The starting design is a nanobody modelled against a transport-associated OB type 2 domain-containing protein from Hyphomicrobiales, possibly a single domain of it. Its CDR3 loop runs alongside the target's first strand, pairing backbone to backbone, while CDR1 and CDR2 rest against neighbouring aromatic and polar side chains.

Target: MVAIIRPERLRISTPGAPRSTDADQRQSVIGTVADTVYAGPLRKYHVQAGTRMLTVREHVASGQQVYSPGDQVRVDWLRSDVRFVTL

Starting design: QVQLQESGGGLVQAGDSLRLSCAASGRSISTYIMGWFRQAPGKEREFVAASYDGTVTTDSVKGRFTISRNNAKNTVYLQMNSLKPEDTAVYYCVAFSLFSRIDLDNPDDADYWGQGTQVTVSS

In silico complex, binder last:
């Protein structure tokens, strides 16, 4: 039995960015970007939050804020996107 | 840090019901996956149930045990119905910090543990 949240369901922003209208349904953490990796049209961030690592995946698009290793960021997700699954 | 304290264990007969409580302090349980493990004499710790936005229970207790939480009281509950002698164990309240993937069956993935409460079911 595992609890999982998929990398594309995580959202990354600056710590001071305005919260979305659904903030009551979300949980967030502050972390530091450890690595930024490109794979074709995808950008992945590895974010250190306390002793844990989060992986955020987004499609590359024009006008996006891009974060570099060492940047402090907010990562948030819908609580309902955490799934309990049998493997 | 979060501190967890279980209560409500005791000696009961097969078929009885029992409700365990877990009081948390230090931090809000709303940010954790809250859960229960149990350990029978001579056995390894076994996952029982977890709660976040939804809930999950292990197959052996499905339909008999229900996990719930009250975030305002910072408390987690385990309602245990139709108890069997094989449910005899020390029951532990646990908290999992969120990250991308958590193995709920692995005790090492639980970051915080209560002291445990004994449940004994006589036949």
């Amino acid at each position: 039995m595992v609890a999982i949240i998929r990398p594309e369901r995580l959202r990354i922003s600056t710590p001071g960015a305005p919260r979305s209208t659904d903030a009551d349904q979300r949980q967030s953490v502050i972390g530091t970007v450890a690595d930024t990796v490109y794979a074709g049209p995808l950008r992945k961030y590895h974010v250190q939050a306390g002793t844990r690592m989060l992986t955020v995946r987004e499609h590359v698009a024009s006008g996006q804020q891009v974060y570099s290793p060492g940047d402090q960021v907010r990562v948030d997700w819908l609580r309902s996107d955490v799934r309990f699954v049998t493997l | 840090q979060v501190q967890l304290q279980e209560s409500g264990g005791g000696l009961v007969q097969a078929g009885d019901s029992l409700r365990l409580s877990c009081a948390a302090s230090g931090r809000s349980i709303s940010t954790y996956i809250m859960g229960w493990f149990r350990q029978a004499p001579g056995k390894e710790r076994e996952f029982v149930a977890a709660s976040y936005d939804g809930t999950v229970t292990t197959d052996s207790v499905k339909g008999r045990f229900t996990i719930s939480r009250n975030n305002a009281k910072n408390t987690v509950y385990l309602q245990m119905n139709s108890l069997k002698p094989e449910d005899t164990a020390v029951y532990y309240c646990v908290a999992f910090s969120l990250f991308s993937r958590i193995d709920l069956d692995n005790p090492d993935d639980a970051d915080y543990w209560g002291q445990g409460t004994q449940v004994t079911v006589s036949s």

Every structure here, and every gain, loss or tie, is a computational estimate rather than a measurement. Residues are numbered sequentially along each chain, not by an antibody scheme. Each mutant is made from the best design so far and compared with it, and all substitutions are in the binder.

Q: Binder Ser51 and Thr55, in CDR2, only graze the target's Phe84. What happens with asparagine in place of Ser51 and valine in place of Thr55?

A: The mutant underperforms badly in silico and has no reliable docked position. The pair may disturb the shape of CDR2, but neither substitution can be singled out.

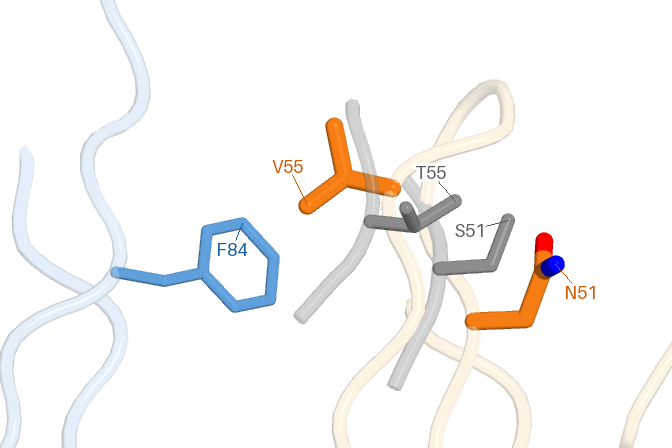
Asn51 and Val55 near target Phe84, with old side chains gray, new ones orange and target residues blue, as in all close-ups. Here and below, any dashes link polar atoms that lie close in one sampled model; only those that persist from model to model count as bonds in the text.

Q: What about histidine in place of binder Thr55, with its slight touch on target Phe84?

A: The prediction is about level. Histidine also just brushes Phe84, so it seems to add little. The starting design stays.

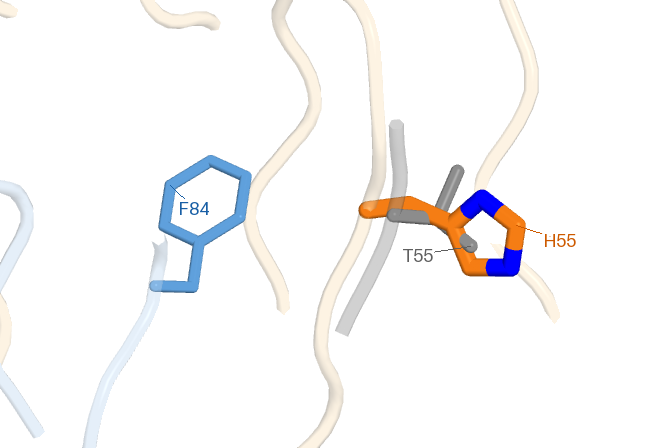
Histidine in place of Thr55, beside target Phe84.

Q: Binder Tyr52, in CDR2, hydrogen-bonds to the target's Gln27 and Trp77 and lies against Gln27, Arg79 and Val82. How does tryptophan in place of Tyr52 fare?

A: It comes out far behind in the prediction, with no dependable pose. The larger ring system probably cannot reproduce tyrosine's fit and hydrogen bonds.

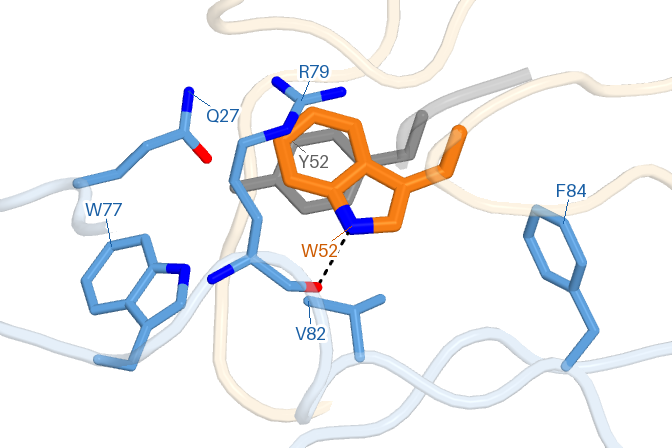
Tryptophan in place of Tyr52, with target Gln27, Trp77, Arg79, Val82 and Phe84.

Q: Binder Ala50, in CDR2, sits against the target's Phe84. What does methionine in place of Ala50 do?

A: The mutant underperforms by a wide margin in silico, and its placement is uncertain. Methionine could suit an aromatic neighbour chemically, but there may be too little room.

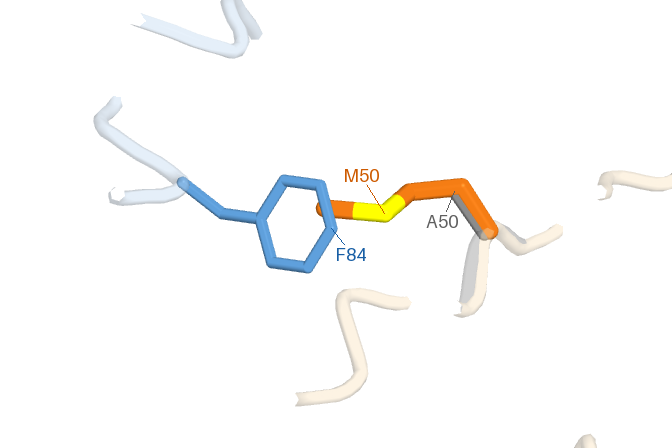
Methionine in place of Ala50 near target Phe84, with the mutant laid onto the earlier design's pose.

Q: Binder Ser100, in CDR3, pairs its backbone with that of target Ile5 and hydrogen-bonds to the backbone of target Thr55. What follows from asparagine in place of Ser100?

A: This mutant outperforms the starting design in silico. Asparagine keeps those bonds, adds a side-chain bond to the Ile5 backbone and nestles against target Thr55. Its amide, both a donor and an acceptor, seems well suited to bridging these stretches of backbone. Asn100 is carried forward.

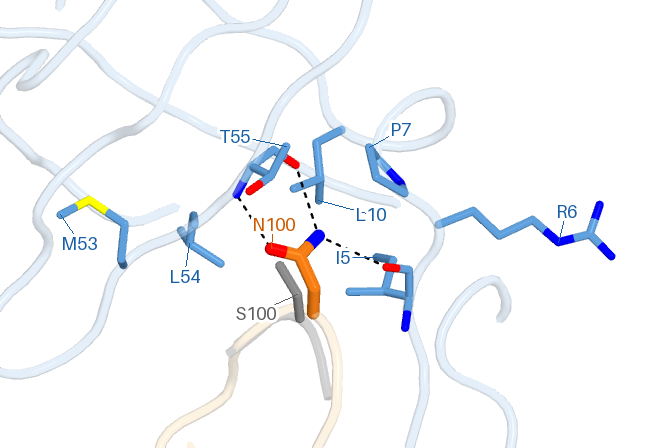
Asparagine in place of Ser100, among target Ile5, Arg6, Pro7, Leu10 and Thr55.

Q: With binder Asn100 linking target Ile5 and Thr55, how does tryptophan in place of Asn100 compare?

A: It falls far behind in the prediction. Only the backbone pairing with Ile5 survives at this position, suggesting that a bulky ring cannot stand in for a compact polar group.

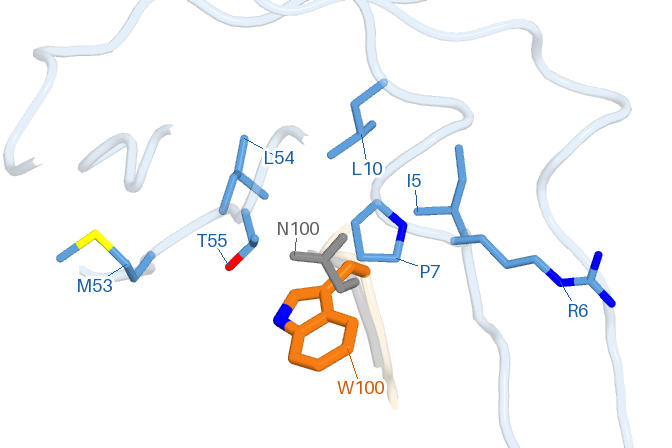
Tryptophan in place of Asn100, among target Ile5, Arg6, Pro7, Leu10 and Thr55.

Q: Binder Tyr52 bonds to target Gln27 and Trp77 and contacts Arg79 and Val82. What is the effect of aspartate in place of Tyr52?

A: In silico it underperforms severely, and no trustworthy pose emerges. A negative charge might complement Arg79, but aspartate likely lacks the reach and surface to fill the site.

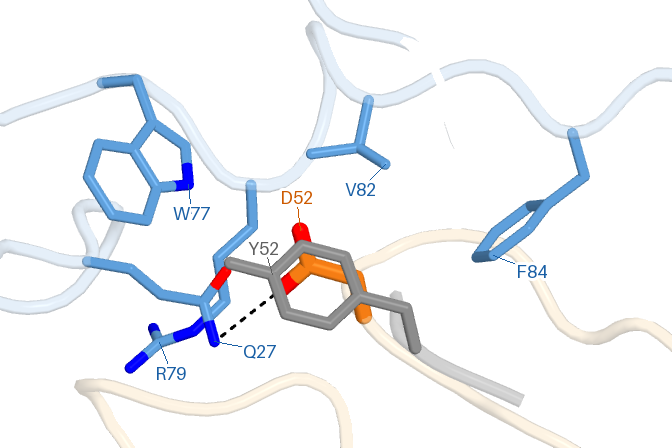
Aspartate in place of Tyr52, with target Gln27, Trp77, Arg79, Val82 and Phe84.

Q: Binder Leu104, in CDR3, pairs its backbone with target Met1 and presses against Met1, Val2, Ala3 and Phe84. What about glycine in place of Leu104?

A: The mutant comes out far behind in the prediction and cannot be placed with confidence. Glycine could still form the backbone bond, so lost hydrophobic contact or a floppier loop is the likely cause.

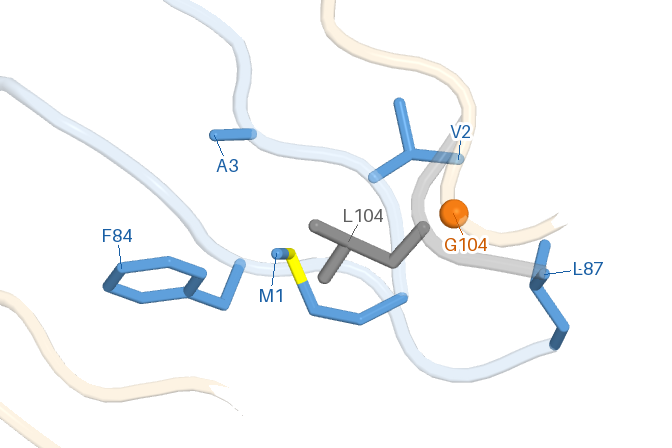
Glycine in place of Leu104, with target Met1, Val2, Ala3, Phe84 and Leu87.

Q: Binder Thr55 grazes target Phe84, and binder Phe99, in CDR3, leans on target Arg52. What happens with isoleucine in place of Thr55 and tyrosine in place of Phe99?

A: Together they underperform heavily in silico. Ile55 settles against Phe84, and Tyr99 adds a hydrogen bond to Arg52. However, binder Ala50 loses Phe84, and binder Val56 gives up target Met1 and Phe84 to binder Thr57. CDR2 appears to have shifted, which may outweigh the new contacts, though either substitution could be responsible.

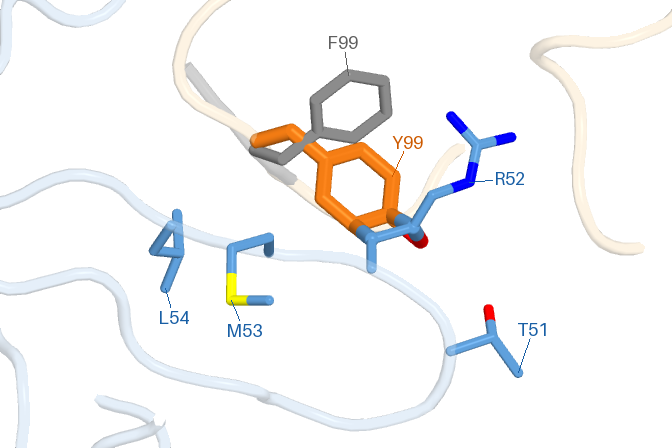
Tyrosine in place of Phe99, with target Thr51, Arg52, Met53 and Leu54.

Q: Binder Asp105, in CDR3, hydrogen-bonds to the backbone of target Met1. How does glycine in place of Asp105 fare?

A: The prediction hardly changes. Glycine loses the bond and only skims Met1, so this bond at the target's chain end seems dispensable. Asp105 stays.

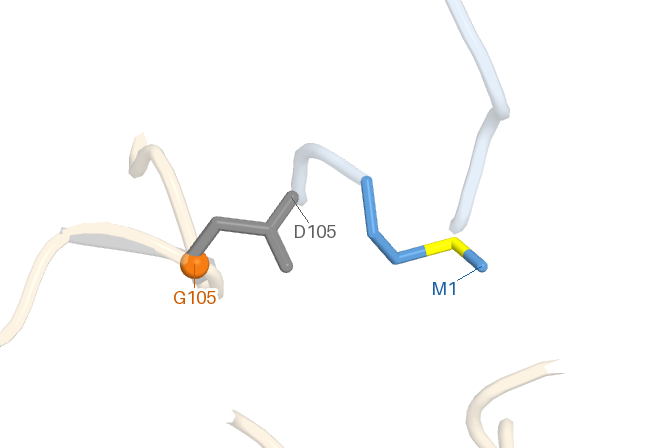
Glycine in place of Asp105, beside target Met1.

Q: Binder Thr55 makes only glancing contact with target Phe84. What does tyrosine in place of Thr55 do?

A: It comes out behind in the prediction. Tyrosine gets no better hold on Phe84, while binder Thr31 and Tyr52 lose their contacts with target Gln27. This ring, larger than the tolerated histidine, may nudge the loops out of position.

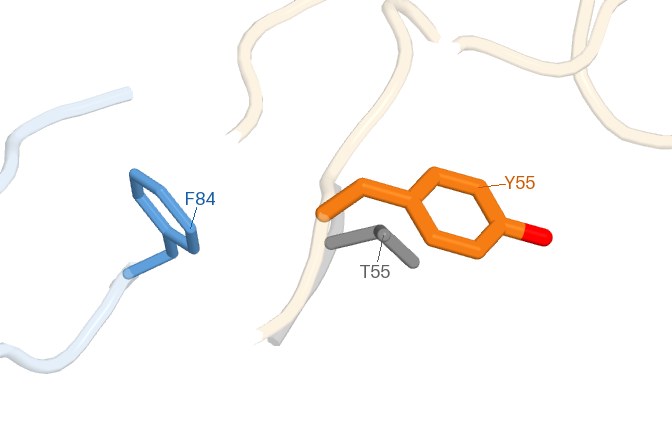
Tyrosine in place of Thr55, beside target Phe84.

Q: Binder Tyr52 offers hydrogen bonds to target Gln27 and Trp77 and a ring against Arg79 and Val82. What about phenylalanine in place of Tyr52?

A: The mutant underperforms drastically in silico, with no credible pose. Only the hydroxyl has been removed, which suggests that its hydrogen bonding is central to this site.

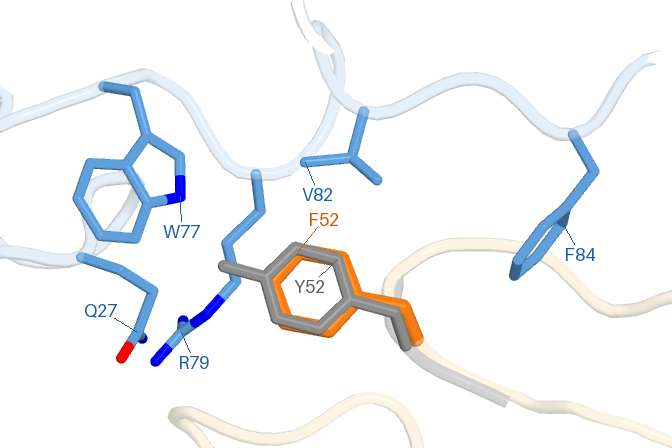
Phenylalanine in place of Tyr52, with target Gln27, Trp77, Arg79, Val82 and Phe84.

Q: Binder Ala50 contacts target Phe84, and binder Ser97, in CDR3, brushes target Arg52. What follows from isoleucine in place of Ala50 and histidine in place of Ser97?

A: The prediction puts this mutant far behind. Ile50 reaches target Met1 as well as Phe84, while His97 has no lasting contact. Elsewhere, the bond to target Gln27 passes from binder Thr31 to Ser30, binder Tyr52 gains Phe84, binder Asp53 forms a salt bridge with target Arg79, and binder Leu104 loses target Val2. Crowding at position 50 would fit the methionine result, but histidine may contribute too.

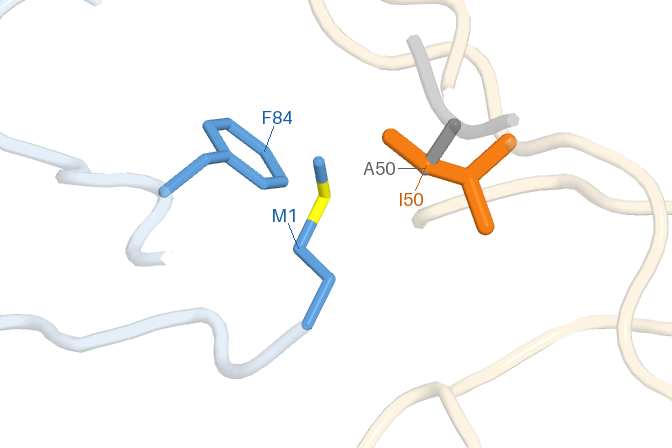
Isoleucine in place of Ala50, with target Met1 and Phe84.

Q: Binder Phe99 lies against target Arg52, and binder Asp109, in CDR3, bonds to that arginine through its backbone. What happens with glycine in place of Phe99 and glutamate in place of Asp109?

A: The mutant strongly outperforms the best design so far in silico. Gly99 only skims target Ile5, Arg52 and Leu54, while Glu109 keeps the backbone bond and adds a salt bridge to Arg52. Binder Ser97 gains a backbone bond to that arginine, and binder Ile102 closes against it. Removing the ring may make room as the longer acid reaches the charge, though their shares cannot be separated. Both are carried forward.

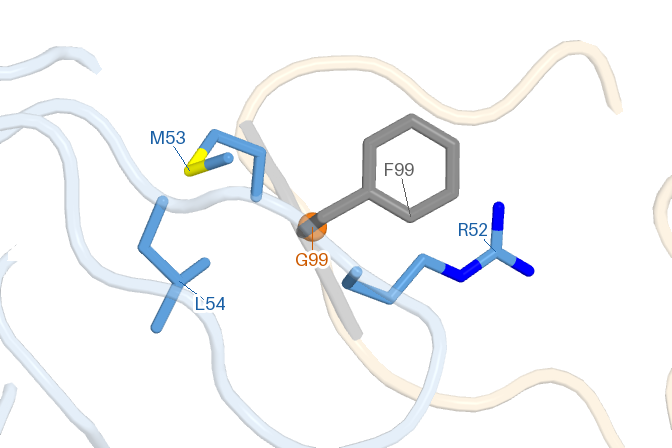
Glycine in place of Phe99, with target Arg52, Met53 and Leu54.

Q: Binder Leu98, in CDR3, rests on target Trp77 and Val82, and binder Gly99 lightly touches target Ile5, Arg52 and Leu54. How do aspartate in place of Leu98 and arginine in place of Gly99 fare?

A: They underperform in silico. Asp98 keeps Trp77 but loses Val82, and Arg99 lies against Arg52, bringing like charges together. Binder Ser30, Thr31 and Tyr52 lose hydrogen bonds to target Arg79 or Gln27, despite new contacts elsewhere. Repulsion and a charge on a hydrophobic patch are both plausible causes.

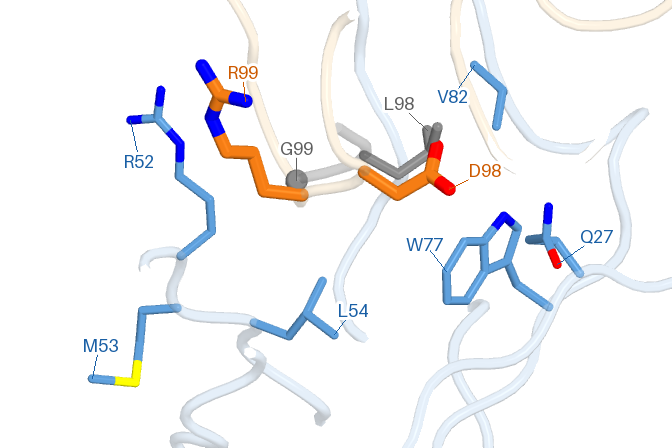
Aspartate in place of Leu98 and arginine in place of Gly99, with target Arg52, Trp77 and Val82.

Q: The backbone of binder Thr31, in CDR1, bonds to target Gln27, and that of binder Ser97 to target Arg52. What about proline in place of Thr31 and glutamate in place of Ser97?

A: The prediction is roughly a tie. Glu97 keeps the Arg52 bond, contacts target Gly50 and hydrogen-bonds to target Thr51. Pro31 touches Gln27 without bonding to it, binder Tyr52 loses Gln27, and binder Ser30 loses its bond to target Arg79. Gains and losses may cancel, and neither substitution is kept.

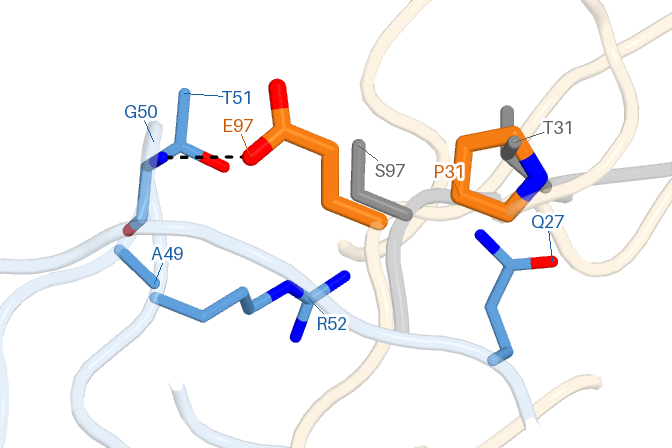
Proline in place of Thr31 and glutamate in place of Ser97, with target Gln27, Gly50, Thr51 and Arg52.

Q: Binder Gly99 skims target Ile5, Arg52 and Leu54, and binder Asp105 bonds to the backbone of target Met1. What comes of alanine in place of Gly99 and asparagine in place of Asp105?

A: The mutant holds about even in silico. Ala99 meets Arg52 as binder Ile102 loses it, binder Arg101 gains target Val2, and Asn105 merely grazes Met1. A methyl group seems tolerable at 99, and the bond from 105 again looks optional. Neither is kept.

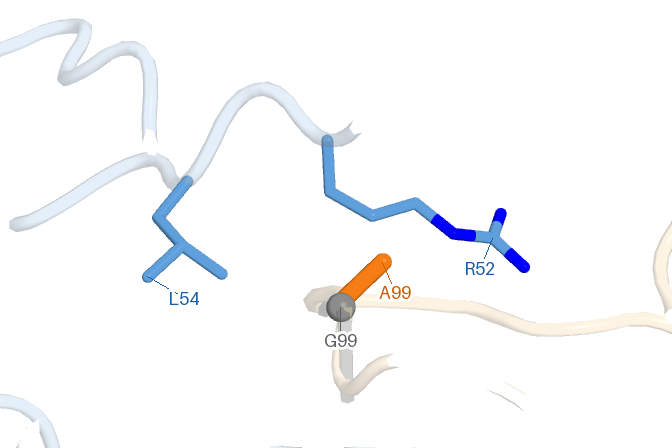
Alanine in place of Gly99, with target Arg52 and Leu54.

Q: Binder Asp53, in CDR2, lies against target Arg79 and Ser80. What does glycine in place of Asp53 do?

A: It comes out behind in the prediction. Glycine makes no persistent contact, so aspartate's surface, and perhaps its charge near Arg79, probably helps.

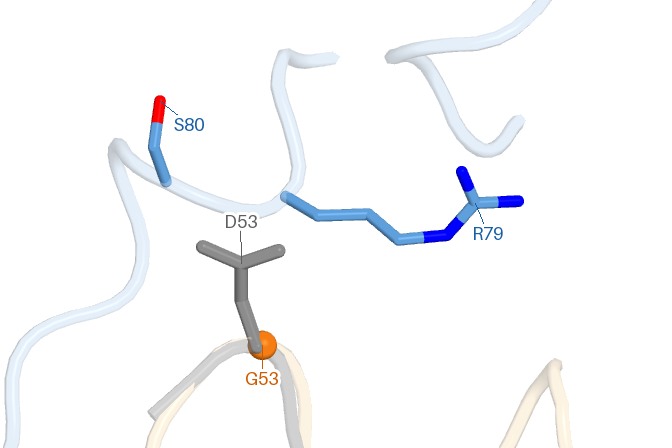
Glycine in place of Asp53, with target Arg79 and Ser80.

The best design overall carries glycine in place of Phe99, asparagine in place of Ser100 and glutamate in place of Asp109. It comes out far ahead of the start in the prediction, with a confidently modelled interface.

Final design: QVQLQESGGGLVQAGDSLRLSCAASGRSISTYIMGWFRQAPGKEREFVAASYDGTVTTDSVKGRFTISRNNAKNTVYLQMNSLKPEDTAVYYCVAFSLGNRIDLDNPDEADYWGQGTQVTVSS

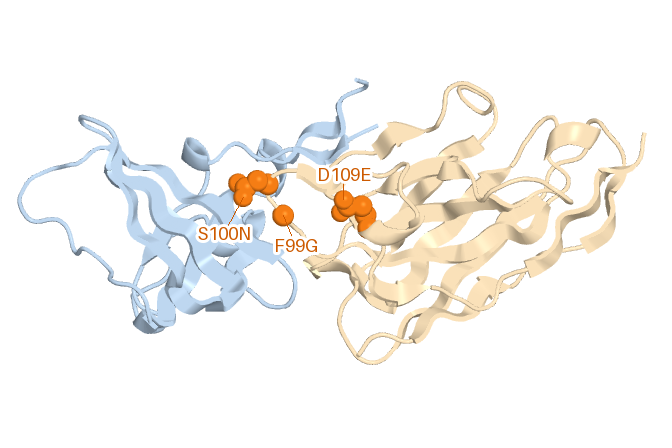
The final complex, with the target pale blue, the binder pale orange and side chains that differ from the start as orange spheres.

The predictions favor a binder whose CDR3 pairs with the backbone of target Met1, Ala3 and Ile5, with hydrophobic leucine at binder position 104 and asparagine at 100 bridging target Ile5 and Thr55. Around target Arg52, they favor a small residue at binder 99 combined with glutamate at 109, alongside the existing salt bridge from binder Asp111.

In CDR2, they favor tyrosine at 52, bonded to target Gln27 and Trp77, small alanine at 50 against target Phe84, and aspartate at 53 beside target Arg79. Binder Leu98 seems best left hydrophobic over target Trp77 and Val82, whereas position 105 is forgiving. The predictions argue against replacing binder Tyr52, stripping the side chain from 53 or 104, adding bulk at 50, putting tyrosine at 55 or tryptophan at 100, and, less certainly, bringing a positive charge near target Arg52.